The surface this nanobody covers on its target, a Fis family transcriptional regulator from Chloroflexineae, is made of helices and the loops beside them. It mixes acidic and small polar side chains with leucines, alanines and tyrosines.

The target sequence: MPVTLAEVQQLAEQLTPAEQAQLIAHLARRLAETTLIEFPPIPGYSTEDVRSLAREALAVKLYAQGSVSAGWAAQTLGISRRAFLDLLGAYRVPEFDDQIDVAAEARHE

The starting nanobody: QVQLVESGGGSVQAGGSLRLSCAASGRTDTLRNMAWFRQAPGKERENVAVISLSSDSTYYAESVKGRFTISRDNAKNTVYLQMNSLKPEDTAVYYCAAALSLAAIRGGAESYTYWGQGTQVTVSS

Predicted complex (target, then binder):
């Protein structure tokens, strides 16, 4: 069952002031570690599927341009590395040869 | 690889109901959505219903909306199509399909990677 903002507000009011401060600090840290993207509702799609598709497409794009590894992209999407590599096929994106890149990266350290 | 096997097709009178099943096996962890397509004689294969494996959101063709329901059972890697209030124009071979990207939710048959062999549904007047 989805949780509403109103339900969370009611529960938070039952916490001690110290617990409320800890909750605020926790949420602030998570937001600072999160990139938020505002996007209008797309007719004919659920909001959750739009979010998942956007994350999928962004991870694939960053991988395709060499900005992230397949491992990073898979971990970010919460899927196996093998599932991410299969996903690249659906986007018609070739897999990179990480063995060559590892050697180049080692020389820069 | 993924294998898809449909079952549950058959013949029924107009107004009747049928339930199709699609059992997925193999590397099913790579699948992002599953769908039912149908193809009547002499016509193009058309999307009937889609379920997102990410959210369980469902999507339907206008011609079946309110009559058909797609659902799944995660424990059995099985997707279902409950077909109610069947009409003669629903007569077709029904195919289960699966895709590796959520981009296929609104895509045509070309967006789907894995296909079953199909099951015949015949609706008599």
């Amino acid at each position: 069952m989805p949780v509403t903002l109103a339900e969370v507000q009611q529960l938070a009011e039952q916490l001690t002031p110290a617990e409320q401060a800890q909750l605020i600090a926790h949420l602030a840290r998570r937001l600072a570690e999160t990139t938020l993207i505002e996007f209008p509702p797309i007719p004919g799609y659920s909001t959750e599927d739009v979010r998942s598709l956007a994350r999928e497409a962004l991870a694939v794009k960053l991988y395709a341009q060499g900005s992230v590894s397949a491992g990073w992209a898979a971990q970010t999407l919460g899927i196996s590395r093998r599932a991410f590599l299969d996903l690249l096929g659906a986007y018609r994106v070739p897999e990179f040869d990480d063995q060559i890149d590892v050697a180049a990266e080692a020389r820069h350290e | 690889q993924v294998q898809l096997v449909e079952s549950g097709g058959g013949s029924v009178q107009a107004g009747g109901s049928l339930r199709l099943s699609c059992a997925a096996s193999g590397r099913t962890d790579t699948l992002r959505n599953m769908a039912w397509f149908r193809q009547a004689p002499g016509k193009e294969r058309e999307n009937v219903a889609v379920i997102s494996l990410s959210s369980d959101s469902t999507y339907y063709a206008e011609s079946v909306k309110g009559r058909f329901t797609i659902s799944r059972d995660n424990a059995k890697n099985t997707v279902y199509l409950q077909m109610n209030s069947l009409k003669p124009e629903d007569t077709a071979v029904y195919y289960c399909a699966a895709a590796l990207s959520l981009a296929a939710i609104r895509g045509g048959a070309e967006s789907y990677t894995y296909w079953g062999q199909g099951t015949q549904v015949t609706v008599s007047s």

Nothing here is measured in a laboratory: every structure is computed, and each effect is judged from the modelled interface. Nanobody residues are numbered sequentially, without an antibody scheme. Each variant is built on the running best, at first the starting design, which cannot be placed on the target with confidence.

The first variant combines Ser57→Asn in CDR2 with Ser101→Asp in CDR3 and is predicted to be affinity-reducing. One small hydroxyl side chain becomes an amide and the other an acid, but neither design has a reliable pose, so contacts cannot explain the loss.

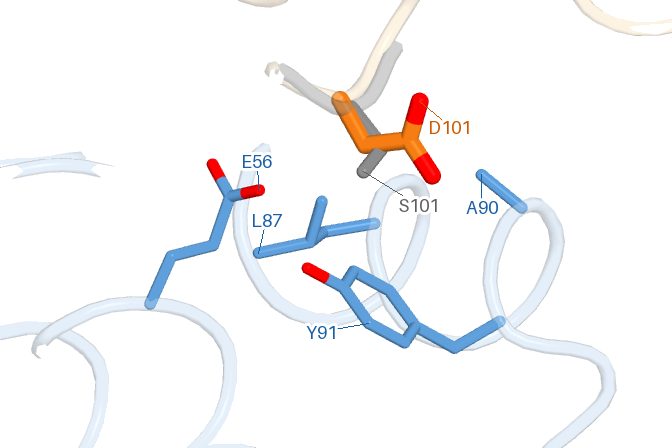
Ser101→Asp with target Glu56, Leu87, Ala90 and Tyr91; in the close-ups, old side chains are gray, new ones orange and target residues blue. Only one of the repeated predictions is pictured each time, with dashes for its possible hydrogen bonds; the description keeps to bonds found in a majority of the models.

Ser55→Asn in CDR2, with Ile105→Asn in CDR3, appears to compromise predicted binding. The second substitution gives up a branched hydrocarbon for a polar group, which could cost packing, though the binder's placement remains too uncertain to tell.

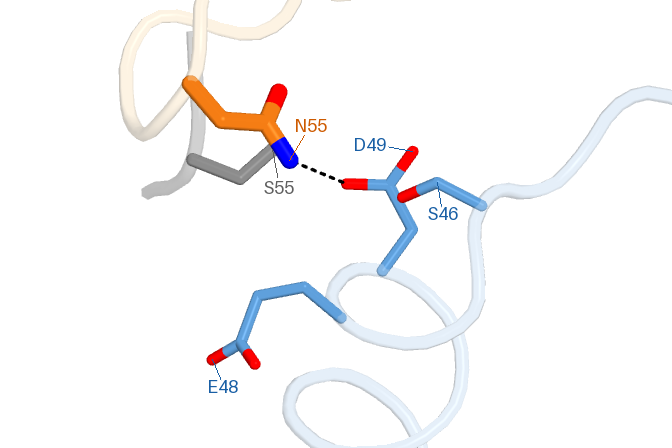
Ser55→Asn with target Ser46, Glu48 and Asp49.

The CDR1 variant Arg27→Lys, Thr30→Asn is expected to bind about as tightly as the running best. Both changes are mild, keeping a positive charge at one position and a neutral polar group at the other. No dependable pose emerges.

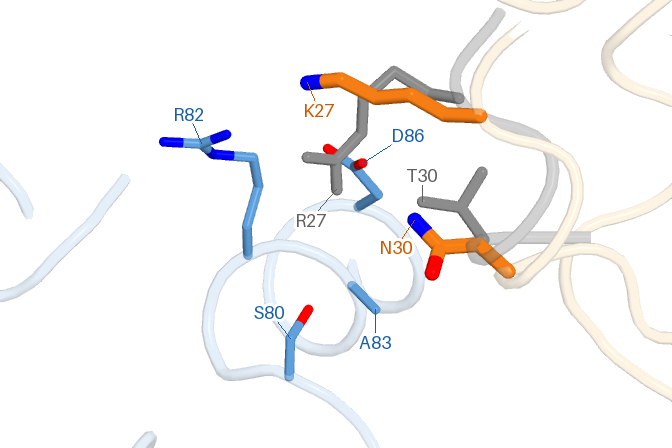
Arg27→Lys and Thr30→Asn with target Ser80, Arg82, Ala83 and Asp86.

Arg27→Ser with Ser101→Tyr is classed as affinity-reducing in the prediction. CDR1 loses a charge and CDR3 gains a bulky ring, but with the complex still undefined, neither can be singled out.

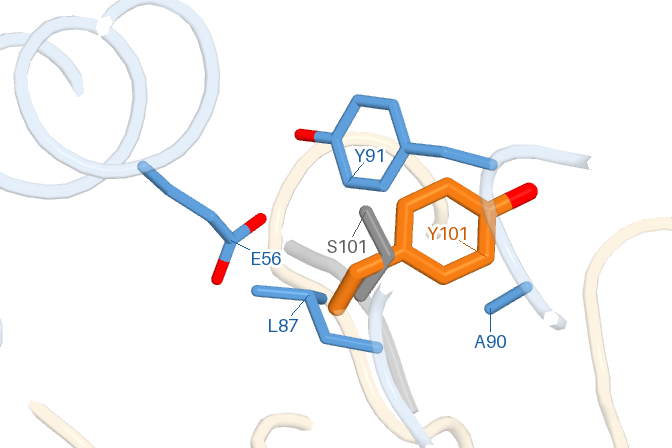
Ser101→Tyr with target Glu56, Leu87, Ala90 and Tyr91.

Ser55→Tyr, together with Leu102→Met in CDR3, appears neutral for modelled binding. It does, however, settle into a pose. Binder Tyr55 lies against target Glu48 and hydrogen-bonds to target Ser52. Binder Met102 rests on target Asp49, Ser52, Leu53 and Glu56, with a backbone hydrogen bond to Glu56. Plausible contacts do not by themselves make a better design, and the starting sequence stays in place.

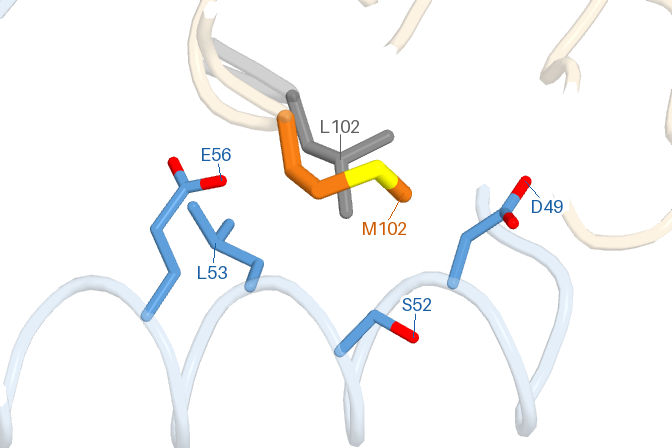
Leu102→Met with target Asp49, Ser52, Leu53 and Glu56.

The Ser57→Asp, Arg106→Lys variant is predicted to bind roughly as well as the running best. It adds an acid to CDR2 and conserves a positive charge in CDR3, and it yields no trustworthy contacts.

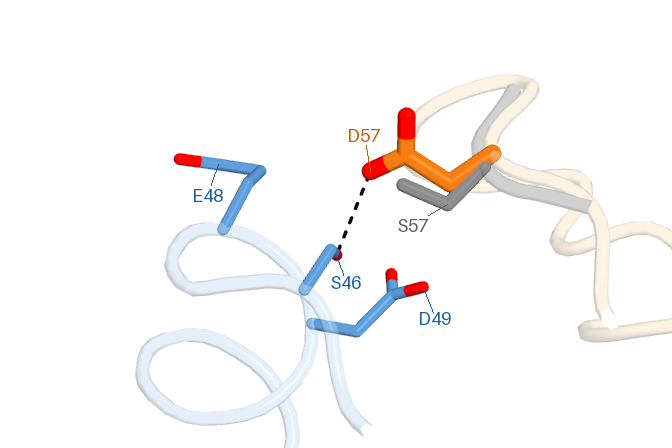
Ser57→Asp with target Ser46, Glu48 and Asp49.

Arg32→His in CDR1, combined with Ser57→Glu and Ser101→Tyr, falls in the affinity-reducing class by computation. The pose is again unresolved. Every variant so far that replaces binder Ser101 fares worse, which suggests that the serine matters, although it is never changed alone.

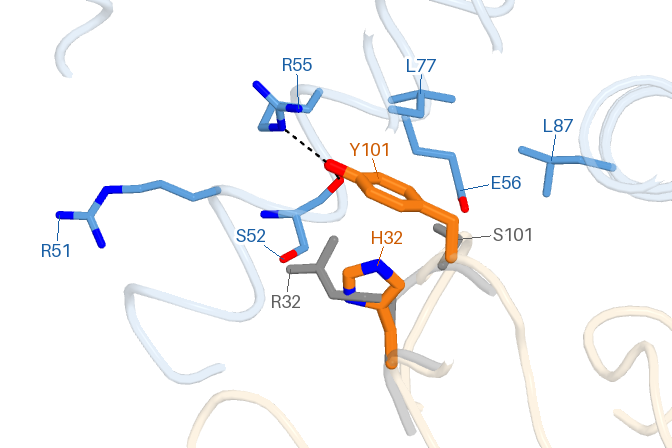
Ser101→Tyr and Arg32→His, with the old binder laid onto the new pose, among target Arg51, Ser52, Arg55, Glu56, Leu77 and Leu87.

Thr30→Leu with Ile105→Ser appears to weaken predicted binding. No firm placement is available to explain it, but like the earlier Ile105→Asn variant, this one puts a polar side chain where the binder had a hydrophobic one.

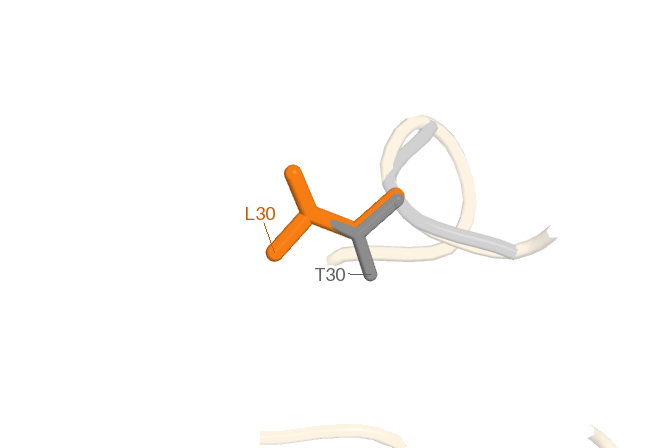
Thr30→Leu, with the old binder laid onto the new pose and no target residue close enough to draw.

The variant carrying Tyr59→Ser in CDR2 and Arg106→Gln is expected to bind about as tightly as the running best. Removing a ring and a charge makes little difference here, though a binder without a settled pose reveals little about what those side chains can do.

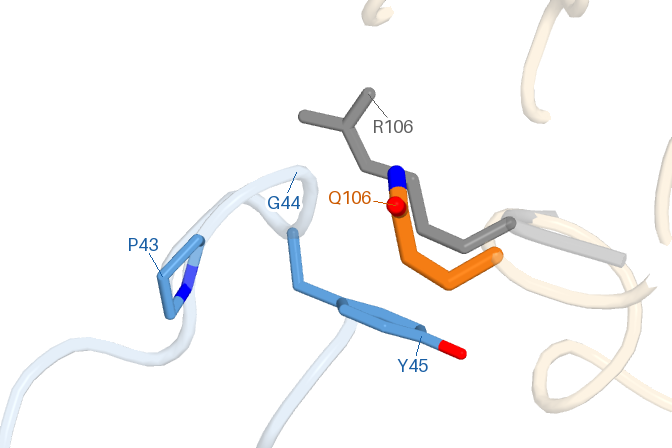
Arg106→Gln with target Pro43, Gly44 and Tyr45.

Ser55→Glu with Leu102→Met is computed to be affinity-neutral. The methionine that earlier sat on the target alongside binder Tyr55 now has no reliable position, so it is not enough by itself to fix the pose.

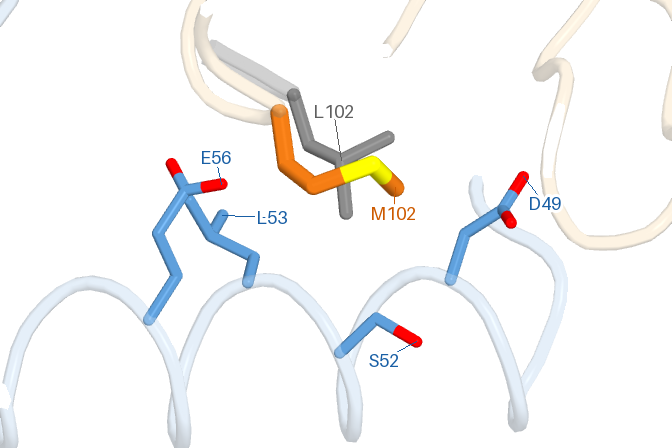
Leu102→Met with target Asp49, Ser52, Leu53 and Glu56.

Leu100→Phe and Ser101→Pro, neighbours in CDR3, appear to compromise modelled binding. Proline removes both a hydroxyl and a backbone NH and restricts the loop, while phenylalanine adds bulk. Either could be responsible, and there are no credible contacts to decide between them.

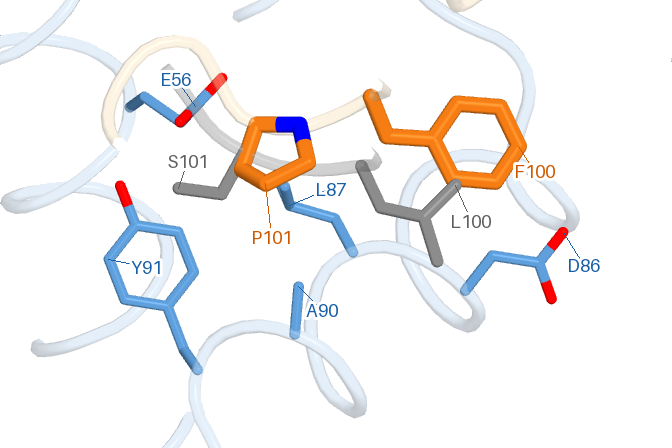
Ser101→Pro and Leu100→Phe with target Glu56, Asp86, Leu87, Ala90 and Tyr91.

The Thr30→Asp, Leu102→Ile variant is predicted to bind more tightly than the running best, and it replaces it. Where the parent has no defined pose, binder Asp30 now hydrogen-bonds to target Ser80 and lies against Ala83. Binder Ile102 packs against target Ser52, Leu53 and Glu56, with a backbone hydrogen bond to Glu56. A carboxylate is a good partner for a serine, and a branched hydrocarbon suits a leucine surface. The pair may anchor CDR1 and CDR3 at separate spots, but their shares of the gain are unknown.

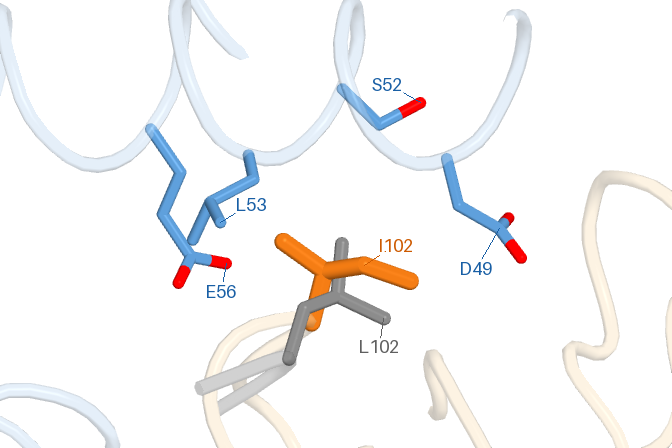
Leu102→Ile with target Asp49, Ser52, Leu53 and Glu56.

Ile102→Phe, Ala103→Leu and Ser111→His, all in CDR3, are together predicted to be affinity-enhancing and are carried forward. Binder Phe102 keeps the same partners and backbone hydrogen bond as isoleucine. Binder Ala103 touched target Tyr91 and made its own backbone hydrogen bond to Glu56; leucine loses that bond but reaches across target Leu53, Ala90 and Tyr91. Binder His111, like the serine before it, only grazes target Ala90. Wider hydrophobic coverage is a likely reason for the gain, though no substitution is isolated.

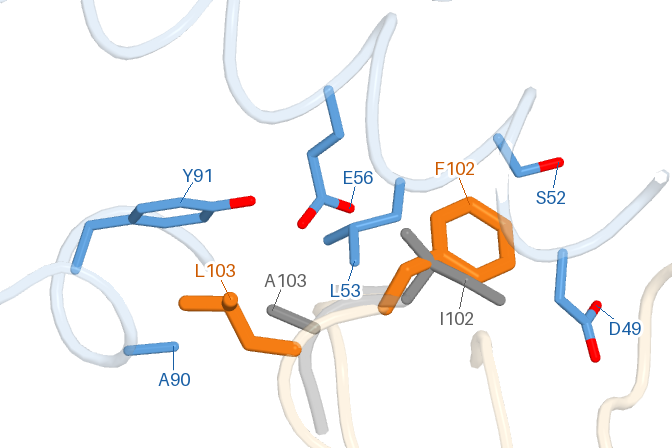
Ile102→Phe and Ala103→Leu with target Asp49, Ser52, Leu53, Glu56, Ala90 and Tyr91.

Ser55→Ile with Tyr59→Lys appears to compromise predicted binding severely, and the pose is lost. In the running best, binder Ser55 rests on target Glu48 and hydrogen-bonds to Asp49, while binder Tyr59 bonds to Asp49 and the backbone of target Ser46. The variant removes both hydroxyls, and lysine's charge does not rescue it despite the acids nearby. Earlier variants tolerate changes at these positions, but their parent has no settled pose to lose. The hydroxyls plausibly matter once the rest of the interface is in place.

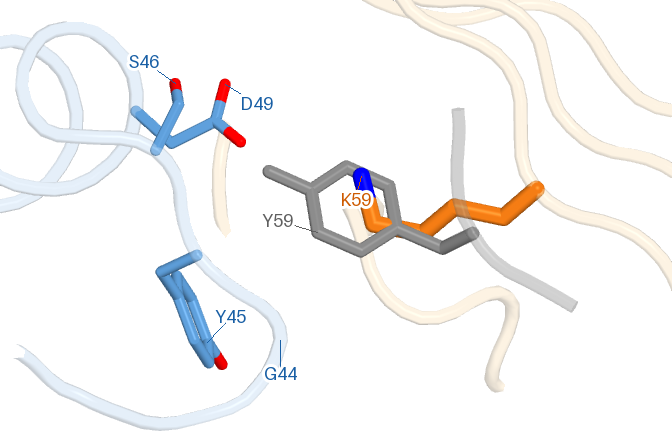
Tyr59→Lys with target Gly44, Tyr45, Ser46 and Asp49.

The CDR3 variant Arg106→Phe, Thr113→Asn is expected to bind more tightly than the running best and is adopted. Binder Arg106 lay against target Tyr45 and hydrogen-bonded to the backbone of Gly44. Phenylalanine gives up that bond and packs on both Tyr45 and Leu53. Binder Asn113 brushes target Asp86, where threonine had no lasting contact, and binder Ile105 loses its packing against target Asp49. Lysine and glutamine at binder position 106 came with no gain in the starting design, consistent with this spot preferring a nonpolar ring, though Asn113 may contribute.

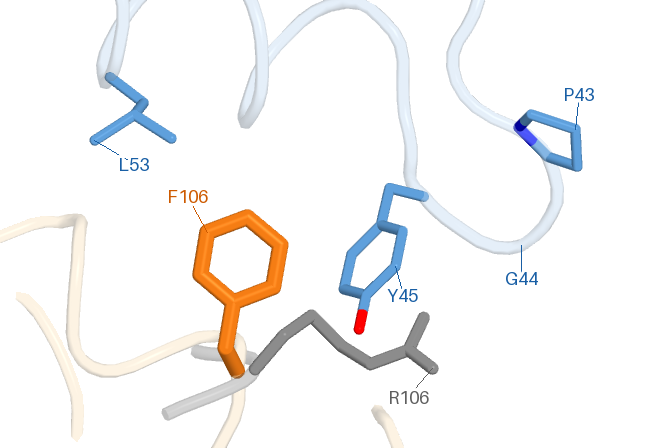
Arg106→Phe with target Pro43, Gly44, Tyr45 and Leu53.

Ala104→Gly with Gly108→Arg, both in CDR3, is classed as affinity-enhancing in the prediction and is kept. Neither position touches the target consistently before or after, so direct contacts do not explain the gain. Binder Ile105 does regain its packing against target Asp49. Moving a glycine may let the loop settle differently, and arginine may complement the acidic surface from a distance, but both ideas are conjecture.

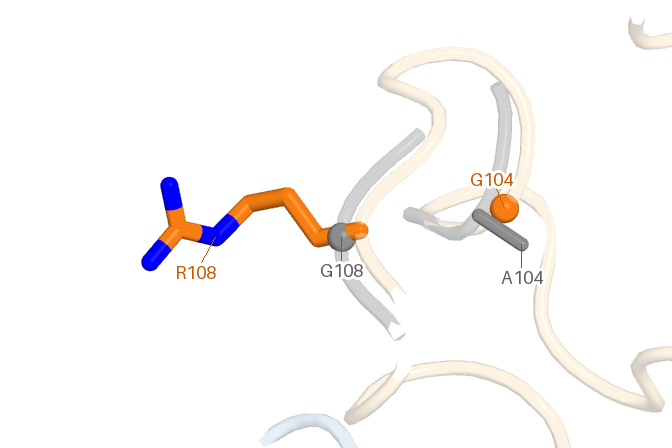
Gly108→Arg and Ala104→Gly, with no target residue close enough to draw.

This variant is the best overall. It is predicted to be far better than the start, with a moderately confident interface, and it carries Thr30→Asp, Leu102→Phe, Ala103→Leu, Ala104→Gly, Arg106→Phe, Gly108→Arg, Ser111→His and Thr113→Asn.

The final sequence: QVQLVESGGGSVQAGGSLRLSCAASGRTDDLRNMAWFRQAPGKERENVAVISLSSDSTYYAESVKGRFTISRDNAKNTVYLQMNSLKPEDTAVYYCAAALSFLGIFGRAEHYNYWGQGTQVTVSS

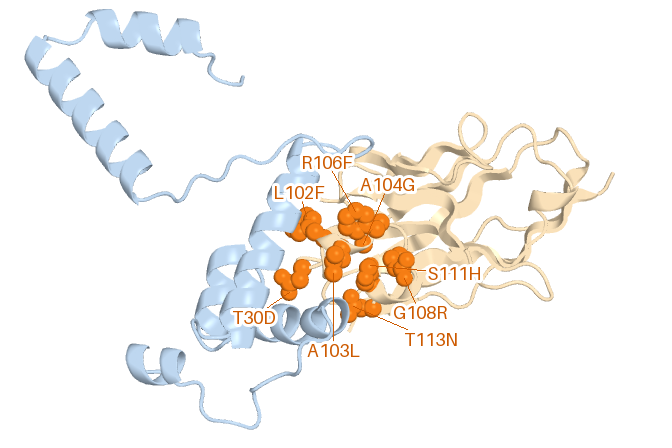
The whole final complex, with the target pale blue, the binder pale orange and side chains that differ from the start as orange spheres.

For this target, the predictions favor a hydrophobic CDR3 flanked by hydrogen bonds. Binder Phe102, Leu103 and Phe106 converge on target Leu53, with Leu103 extending to Ala90 and Tyr91 and Phe106 to Tyr45. Binder Ile105 covers target Tyr45 and Asp49, Leu100 covers Asp86 and Leu87, and His111 rests on Ala90. Target Glu56 takes hydrogen bonds from binder Ser101 and the backbone of Phe102.

In CDR2 the predictions favor hydroxyls: binder Ser52, Ser55 and Tyr59 all bond to target Asp49, while Ser57 and Tyr59 engage target Ser46. In CDR1, binder Asp30 bonds to target Ser80 and packs on Ile79 and Ala83, and binder Arg32 bonds to the backbone of target Leu77.

They weigh against replacing binder Ser101, making Ile105 polar, or removing the Ser55 and Tyr59 hydroxyls together. Because every variant changes more than one residue, these preferences are better supported for the combinations than for any single substitution.